# Side-chain changes in an antibody Fv against a RelE/ParE family toxin

The target is a type II toxin-antitoxin system RelE/ParE family toxin from Flavobacteriales: MTYNLVILPQAQDEIHKAFEYYQHLSASALTNFDKQLEQVYHNLETNPFYQIRYKHLRAIPFKSFPFLVFFDVDQENYIIYIYSLFHTSQDPSKYPIR

The starting Fv: VH: EVQLVESGGGLVQPGGSLRLSCAASGFTISRYFMHWVRQAPGKGLEWVASIYLKNGLTYYADSVKGRFTISADTSKNTAYLQMNSLRAEDTAVYYCARNLSDDLMAIAYWGQGTLVTVSS VL: DIQMTQSPSSLSASVGDRVTITCRASQSIGDELAWYQQKPGKAPKLLIYSADTLQSGVPSRFSGSRSGTDFTLTISSLQPEDFATYYCQQTYLVKPTFGQGTKVEIK

The predicted pose of the binder on its target:
């Protein structure tokens, strides 16, 4: 069984902003970010039970980019809610609330 | 086998509009950068527009911003270039093209081109 | 944006000659450069990507190299079928930029 991903509005905006940022650096930065984002999605769809890091939210890091993805698992319905793409240099006080 | 077939070129008056199509086969356009590159008679290659469907990003040369729109229909595996407010300097052969692979941006696959002539 | 300055604009050479075409980027682009061949009435054909890697099916007489922001396409022994126009293109940014082209003519 695999999980379905639902990307919440805050995460959608943050992902868009990351693509906007990397497209201006270089084509390789853009495509590498995209490949790692796809790998994160794949890992969550197959095994989402990463460590809980903030309140009820779990987190999965990127390998080569300074981001954590905060998410929650609805195990009963096989849904993963992606709350945030969080830049790891930001203050922890800005972690997603819900 | 990767193939790109452009269509929709022709003769149009200044200020007019045309829509170019690029029918793709042998791959899914949603995984690649798709480009339009033009070449005026006797001149060099000029990039016009690109689309990266995975994240909806579109890119335009300054010479065509506000007048041209690149788009795609994934169900038809086809890219489009809507050209409005055409000018004489837009006269060119228009090539549809695709990058080499997921992480290599070199433009490996080209269509045969379609001629657009903007003349009174 | 990155400007690609290609030289010469044209050259004449004989079959068997070594031909060198240069391309300079206006900023550092690493190895992110491609070379294309275009014959009259045809679409461009990719020859080299990543500055020095030959595309599949391209004869070994074609080679590419980089020194800083200067890039070179070399044809070690010019053949009759190599009469064409050659373009460089930076692949560093998402928006492609082409050089103006070099027309190679047979003497």
């Amino acid at each position: 069984m695999t999980y379905n991903l639902v990307i919440l509005p805050q995460a959608q905006d943050e992902i868009h902003k990351a693509f906007e940022y990397y497209q201006h650096l270089s084509a390789s930065a853009l495509t590498n970010f995209d490949k790692q984002l796809e790998q994160v999605y794949h890992n969550l769809e197959t095994n989402p039970f990463y460590q809980i890091r903030y309140k009820h939210l779990r987190a999965i890091p990127f390998k080569s980019f300074p981001f954590l993805v905060f998410f929650d698992v609805d195990q009963e319905n096989y849904i993963i809610y992606i709350y945030s793409l969080f830049h790891t240099s930001q203050d922890p006080s800005k972690y997603p609330i819900r | 086998e990767v193939q790109l077939v452009e269509s929709g070129g022709g003769l149009v008056q200044p200020g007019g509009s045309l829509r170019l199509s690029c029918a793709a086969s042998g791959f899914t356009i949603s995984r690649y950068f798709m480009h339009w590159v033009r070449q005026a008679p006797g001149k060099g290659l000029e990039w016009v527009a690109s689309i990266y469907l995975k994240n909806g990003l579109t890119y335009y040369a300054d010479s065509v911003k506000g007048r041209f729109t690149i788009s795609a229909d994934t169900s038809k595996n086809t890219a489009y270039l809507q050209m409005n407010s055409l000018r004489a300097e837009d006269t060119a052969v228009y090539y549809c093209a695709r990058n080499l692979s997921d992480d290599l941006m070199a433009i490996a696959y080209w269509g045969q081109g379609t001629l657009v002539t903007v003349s009174s | 944006d990155i400007q690609m300055t290609q030289s010469p604009s044209s050259l004449s050479a004989s079959v068997g000659d070594r031909v060198t075409i240069t391309c300079r980027a206006s900023q550092s682009i690493g190895d992110e450069l491609a070379w294309y061949q275009q014959k009259p009435g045809k679409a461009p054909k990719l020859l080299i990507y990543s500055a020095d890697t030959l595309q599949s099916g391209v004869p070994s007489r074609f080679s590419g190299s980089r020194s800083g922001t200067d890039f070179t396409l070399t044809i070690s022994s010019l053949q009759p079928e190599d009469f064409a126009t050659y373009y460089c293109q930076q692949t560093y940014l998402v928006k492609p930029t082409f050089g103006q082209g070099t027309k190679v003519e047979i003497k």

The site is mostly helical, running from Phe19 to Glu38, with Ser26 in a loop. It offers nonpolar side chains (Phe19, Leu25, Ala27, Leu30, Leu37), polar ones (Gln23, Ser26, Thr31) and charged ones (Asp34, Lys35, Glu38).

Antibody residues carry H: or L: for the heavy or light chain and are numbered sequentially; target residues have no prefix. All structures and binding changes are computed, not measured. Each variant is built on and compared with the incumbent, the best design so far.

## H:Asn55Tyr, H:Asp102Asn, H:Asp103Ser

H:Asn55 in CDR-H2 rests against Phe19. In CDR-H3, H:Asp102 grazes Thr31 and H:Asp103 forms a salt bridge with Lys35. With Tyr, Asn and Ser in their places, predicted binding is weaker than the incumbent's. The variant has no reliable pose, though losing the charge opposite Lys35 is a plausible cost.

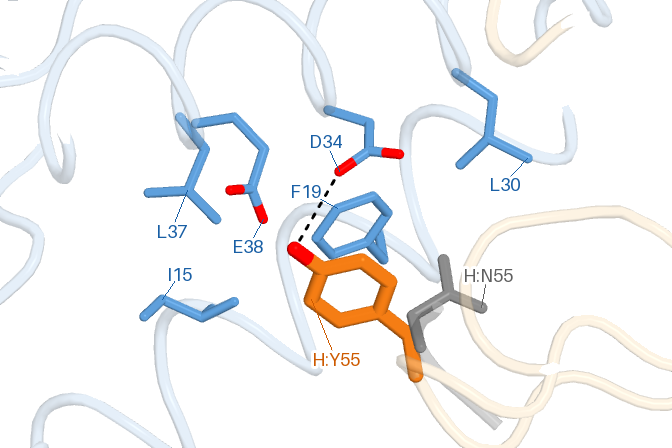
H:Asn55Tyr near Phe19, Leu30 and Asp34, with the old side chain gray, the new one orange and target residues blue. In every panel, a dashed line is a polar contact in that particular model; the text counts only contacts that most of the models share.

## H:Tyr52Val, L:Tyr92Thr

H:Tyr52 lies against Leu30 and hydrogen-bonds to Asp34. L:Tyr92, in CDR-L3, covers Ser26 and makes a backbone-to-backbone hydrogen bond with Ala27. For Val and Thr here, the predicted outcome is a large loss of affinity. The new contacts are uncertain, but these short side chains probably cannot fill the space the rings leave.

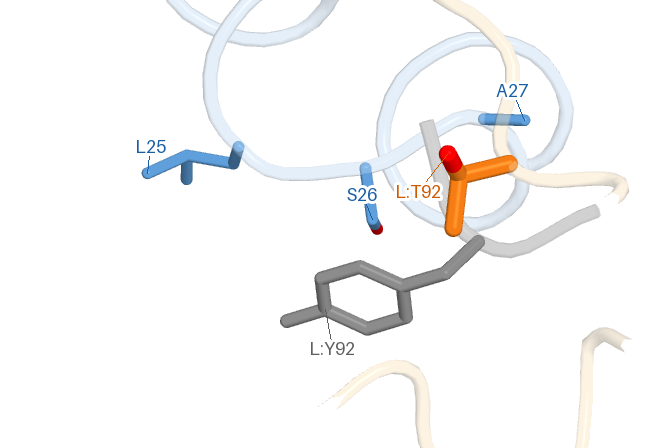
L:Tyr92Thr beside Leu25, Ser26 and Ala27, laid onto the earlier design's pose.

## H:Phe33Leu, L:Tyr92Phe, L:Val94Ser

H:Phe33 in CDR-H1 contacts Leu30, while L:Tyr92 and L:Val94 meet Ser26 and Ala27. The expected effect of Leu, Phe and Ser on affinity is strongly detrimental. No dependable complex emerges. Reduced nonpolar surface against Leu30 and Ala27 may contribute.

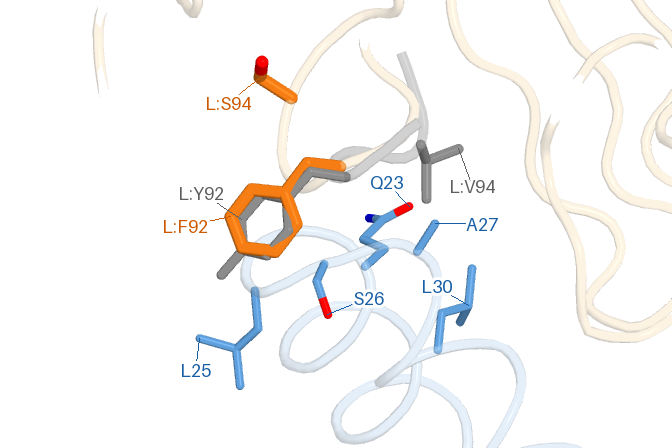
L:Tyr92Phe and L:Val94Ser near Ser26 and Ala27, laid onto the earlier design's pose.

## H:Asn55Thr, H:Leu57Val, L:Tyr92Asn

H:Asn55 touches Phe19, H:Leu57 leans on Gln23, and L:Tyr92 covers Ser26. With Thr, Val and Asn in place, modelled binding falls sharply. The binding geometry is unresolved; shortening side chains in both CDR-H2 and CDR-L3 could loosen separate parts of the interface at once.

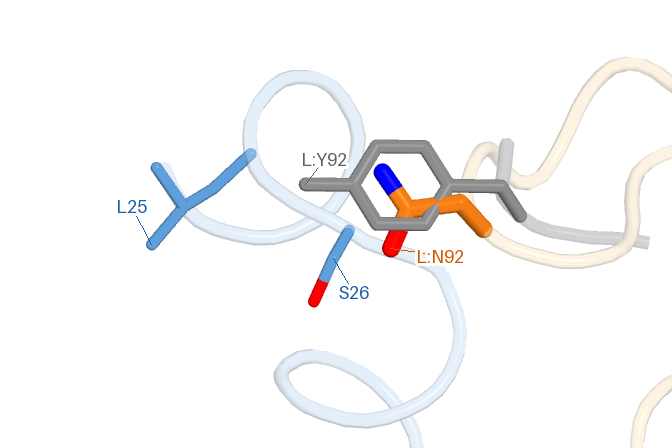
L:Tyr92Asn beside Leu25 and Ser26.

## H:Phe33Tyr, H:Asp103Met

A hydroxyl is added to the H:Phe33 ring that meets Leu30, and Met replaces H:Asp103, the partner of Lys35. Predicted binding is much weaker than the incumbent's. The Fv cannot be placed with confidence. Met cannot form the salt bridge, but the added hydroxyl may also be costly.

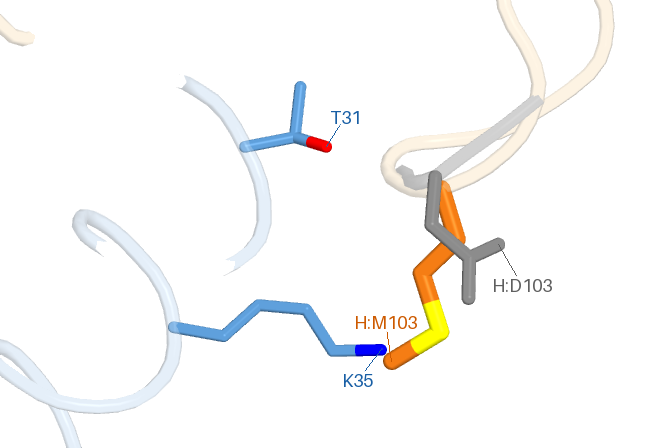
H:Asp103Met near Thr31 and Lys35, laid onto the earlier design's pose.

## H:Leu57Tyr, H:Met105Ile, L:Tyr92Phe

H:Leu57 contacts Gln23, while H:Met105 and L:Tyr92 both meet Ala27. Changing them to Tyr, Ile and Phe gives a predicted loss of affinity. Without a trustworthy pose the cause is open, although branched Ile may fit against Ala27 less easily than flexible Met.

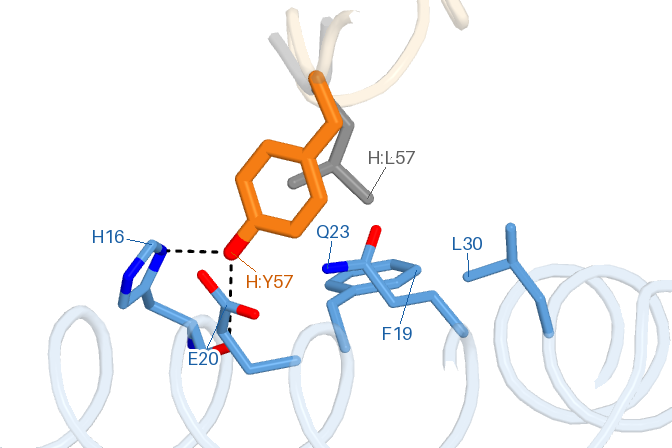
H:Leu57Tyr near Phe19, Glu20 and Gln23.

## H:Phe33His, H:Leu57Phe

His replaces H:Phe33 against Leu30, and Phe replaces H:Leu57 against Gln23. The computed effect on affinity is severely detrimental. No firm contacts can be assigned. Leu, Tyr and His at H:33 all appear in much weaker variants, hinting at a preference for Phe, though none is tested alone.

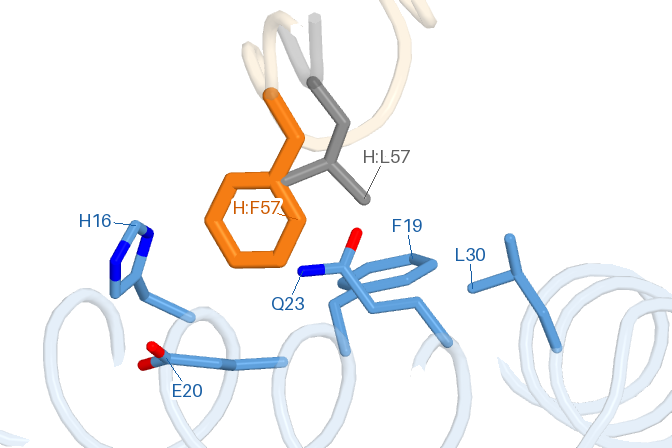
H:Leu57Phe near Phe19, Gln23 and Leu30.

## H:Tyr52Arg, H:Leu57Pro

H:Tyr52, which contacts Leu30 and Asp34, becomes Arg, and H:Leu57 at Gln23 becomes Pro. Predicted binding falls, and the pose is uncertain. Arg could in principle pair with Asp34, but it gives up the ring against Leu30, and Pro may distort CDR-H2.

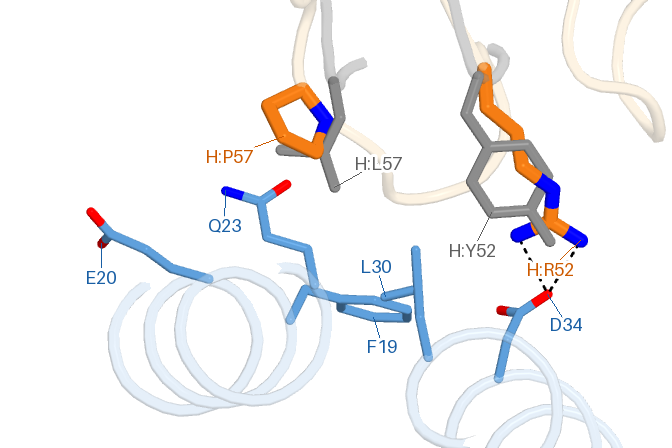
H:Leu57Pro and H:Tyr52Arg near Gln23, Leu30 and Asp34.

## L:Tyr92Ile, L:Leu93Phe

L:Tyr92 covers Ser26, while its neighbor L:Leu93 only brushes Leu25, Ser26 and Ala27. With Ile and Phe in place, binding is expected to be weaker than the incumbent's. No convincing arrangement is found. A ring at L:93 apparently does not make up for removing one at L:92.

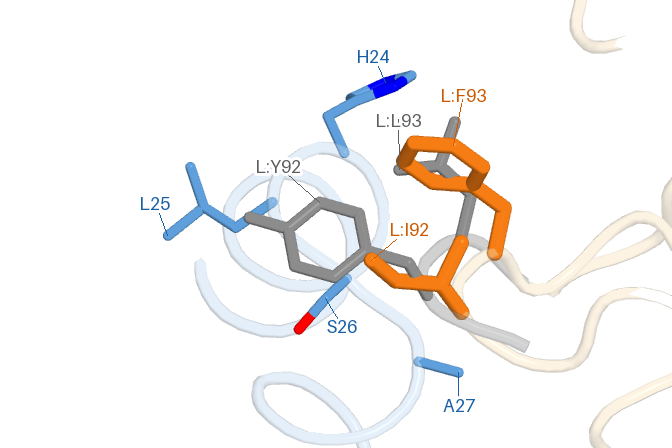
L:Tyr92Ile and L:Leu93Phe beside Leu25, Ser26 and Ala27.

## H:Asn55Gly, L:Tyr92Val

Gly removes the H:Asn55 side chain that touches Phe19, and Val shortens L:Tyr92 at Ser26. The predicted outcome is a large loss of affinity, with no settled pose. Thr, Asn, Ile and Val at L:92 all accompany losses, consistent with a need for a broad ring, though other changes may share the blame.

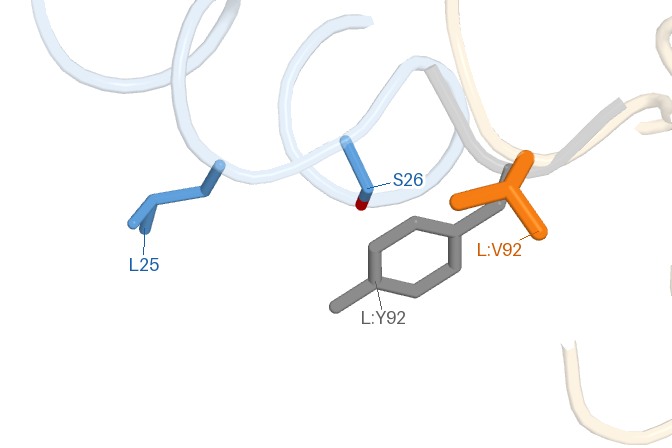
L:Tyr92Val beside Leu25 and Ser26.

## H:Asp103Val, L:Val94Ser

Val replaces H:Asp103 opposite Lys35, and Ser replaces L:Val94 against Ala27. The modelled effect on affinity is strongly detrimental. The interface is poorly defined, but both changes look mismatched: a nonpolar group would face a charge, and a hydroxyl would face a methyl group.

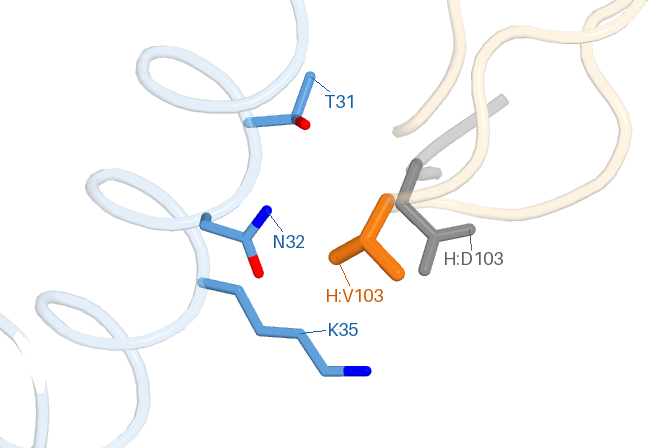
H:Asp103Val near Thr31, Asn32 and Lys35.

## H:Lys54Arg, L:Thr91Asn

H:Lys54 lies against Asp34 and forms salt bridges with it and Glu38. L:Thr91 just reaches Ala27. With Arg and Asn in place, predicted binding rises, and this variant becomes the incumbent.

H:Arg54 keeps the lysine's interactions and adds a hydrogen bond to the Asp34 backbone, while L:Asn91 remains marginal. Elsewhere, H:Tyr52 settles against Asp34 and H:Met105 against Thr31, but packing is lost between H:Phe33 and Leu30, H:Asn55 and Phe19, and H:Leu57 and Gln23. Arginine's broad guanidinium group, rich in hydrogen-bond donors, plausibly suits this acidic patch, although the two changes are not separated.

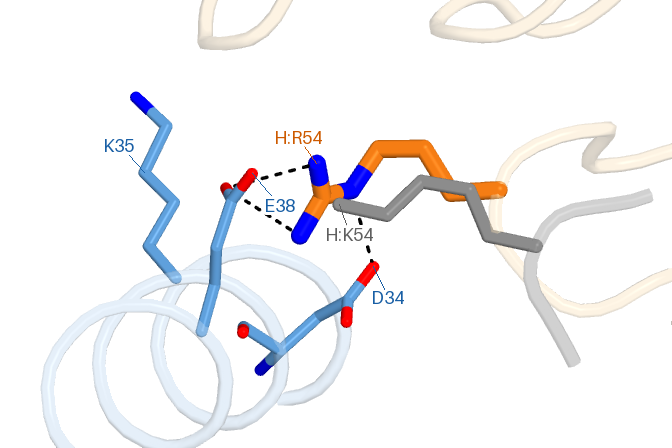
H:Lys54Arg near Asp34, Lys35 and Glu38.

## H:Asn55His, H:Asp102Thr

In the new incumbent, H:Asn55 only skims Phe19 and Leu30, and H:Asp102 skims Thr31 and Lys35. With His and Thr in place, predicted binding is far weaker than the incumbent's. There is no reliable pose, and such light original contacts do not explain so large a drop.

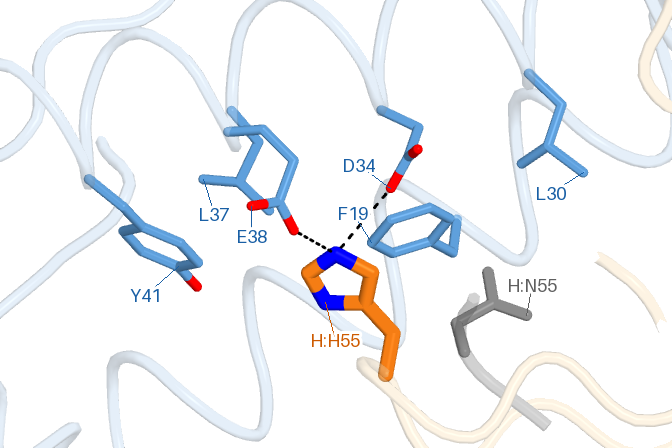
H:Asn55His near Phe19, Leu30, Asp34 and Glu38.

## H:Asn55Arg, H:Asp102Thr, H:Ala108Gly

The same lightly engaged H:Asn55 and H:Asp102 become Arg and Thr, and H:Ala108, which has no steady target contact, becomes Gly. The predicted outcome is a gain of affinity, and all three changes carry forward.

H:Arg55 lies against Phe19 and Asp34 and forms salt bridges with Asp34 and Glu38. H:Thr102 grazes Thr31, and H:Gly108 stays out of contact. H:Arg54 now packs against Glu38 and H:Leu57 against Leu30, while H:Arg31 loses a salt bridge to Glu38. Since the preceding variant also carries H:Thr102, the difference between them lies with H:Arg55, H:Gly108 or both. Arg is the likelier contributor, pairing a long aliphatic stem for Phe19 with a positive tip for the acids.

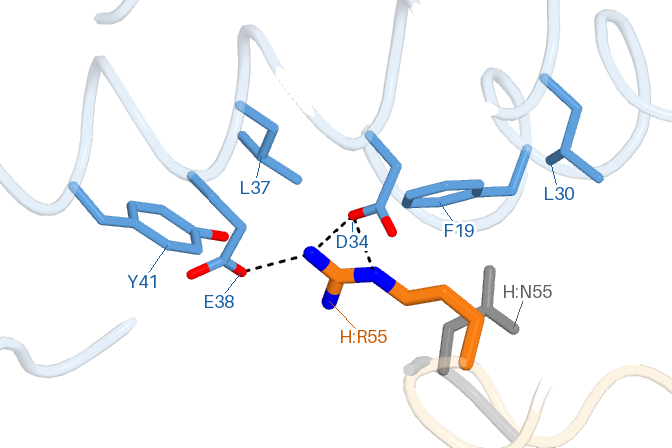
H:Asn55Arg near Phe19, Asp34 and Glu38.

## H:Arg55Asn, H:Asp103Lys, L:Val94Tyr

H:Arg55, which spans Phe19, Asp34 and Glu38, reverts to Asn. H:Asp103 opposite Lys35 becomes Lys, and L:Val94 at Ala27 becomes Tyr. The expected effect on affinity is severely detrimental. The pose is undetermined, but Asn cannot keep the salt bridges, Lys probably repels Lys35, and Tyr may crowd Ala27.

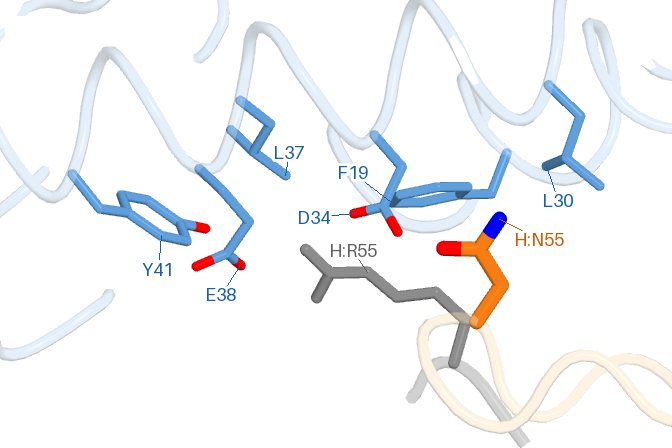
H:Arg55Asn near Phe19, Asp34 and Glu38, laid onto the earlier design's pose.

## H:Arg54Asn, H:Asp103Leu, L:Tyr92Phe

Asn replaces H:Arg54 at Asp34 and Glu38, Leu replaces H:Asp103 at Lys35, and L:Tyr92 loses its hydroxyl near Ser26. Computed binding falls.

H:Asn54 scarcely reaches the acids, and H:Leu103 rests on Thr31 and Lys35 without a charge to pair. L:Phe92 preserves both the Ser26 packing and the backbone bond to Ala27. The missing salt bridges are therefore the likelier cause, with the new nonpolar contact apparently unable to compensate.

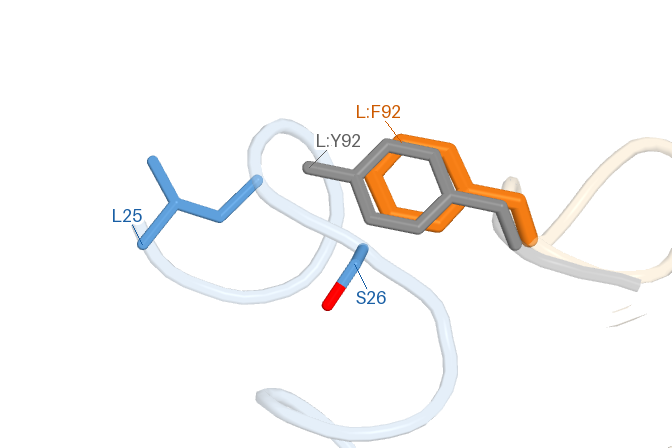
L:Tyr92Phe beside Leu25 and Ser26.

## H:Tyr52His, H:Arg55Asn

H:Tyr52 packs against and hydrogen-bonds to Asp34, while H:Arg55 engages Phe19, Asp34 and Glu38. With His and Asn in place, predicted binding is much weaker than the incumbent's. No credible pose results. Both replacements are shorter, and together they probably weaken the hold on Asp34.

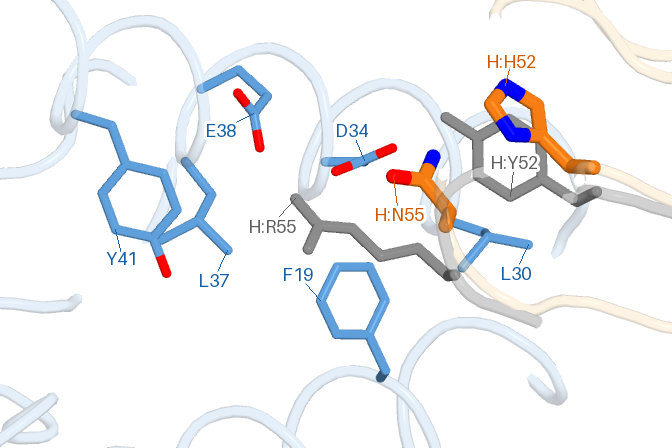
H:Arg55Asn and H:Tyr52His near Leu30, Asp34 and Glu38, laid onto the earlier design's pose.

## L:Glu32Asp, L:Leu93Ser

L:Glu32 in CDR-L1 has no persistent target contact, and L:Leu93 brushes Leu25 and Ala27. For Asp and Ser here, the predicted outcome is a gain of affinity, and both are kept. L:Asp32 still makes no steady contact and L:Ser93 only grazes Ala27, so the contacts do not explain the gain.

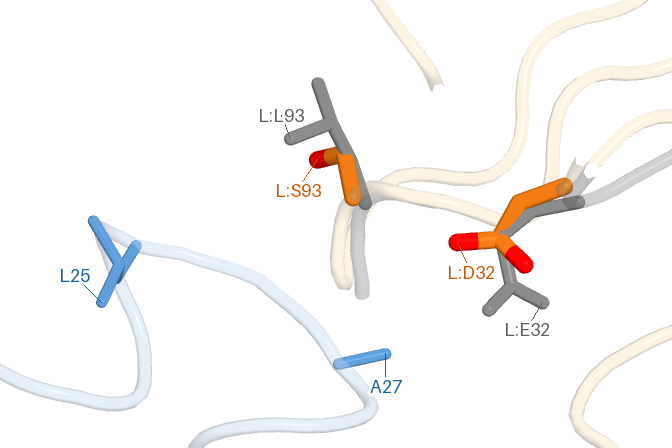
L:Leu93Ser and L:Glu32Asp, with Leu25 and Ala27.

## The resulting design

The best design overall is this last incumbent: VH: EVQLVESGGGLVQPGGSLRLSCAASGFTISRYFMHWVRQAPGKGLEWVASIYLRRGLTYYADSVKGRFTISADTSKNTAYLQMNSLRAEDTAVYYCARNLSTDLMAIGYWGQGTLVTVSS VL: DIQMTQSPSSLSASVGDRVTITCRASQSIGDDLAWYQQKPGKAPKLLIYSADTLQSGVPSRFSGSRSGTDFTLTISSLQPEDFATYYCQQNYSVKPTFGQGTKVEIK

It carries H:Lys54Arg, H:Asn55Arg, H:Asp102Thr, H:Ala108Gly, L:Glu32Asp, L:Thr91Asn and L:Leu93Ser. Its predicted binding is far stronger than that of the starting Fv, and its modelled interface is moderately confident.

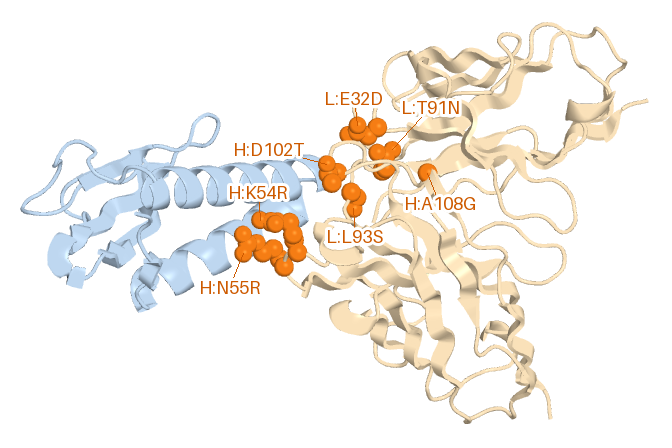
The final complex, with the target pale blue, the binder pale orange and side chains that differ from the start as orange spheres.

## What this target wants from a binder

The predictions favor long, positively charged side chains facing Asp34 and Glu38, supplied here by Arg at H:54 and H:55, with the latter also covering Phe19. They favor a negative charge opposite Lys35: every variant that replaces H:Asp103 is predicted to bind more weakly.

Around these charges, they favor aromatic and nonpolar packing. H:Tyr52 contacts Leu30, Thr31 and Asp34 and hydrogen-bonds to Asp34. H:Phe33 meets Thr31, H:Leu57 meets Leu30, H:Met105 spans Ala27 and Thr31, and L:Val94 rests on Ala27. L:Tyr92 lays its ring on Ser26 while its backbone bonds to Ala27. H:Tyr59 packs against and hydrogen-bonds to Gln23, though no variant tests it.

The predictions argue against neutralizing or reversing the paired charges, shrinking the rings at H:33, H:52 and L:92, and putting Ser or Tyr at L:94. Peripheral positions such as H:102, L:91 and L:93 appear to have more latitude. Because every variant combines changes, these preferences are inferred from patterns and are not isolated effects.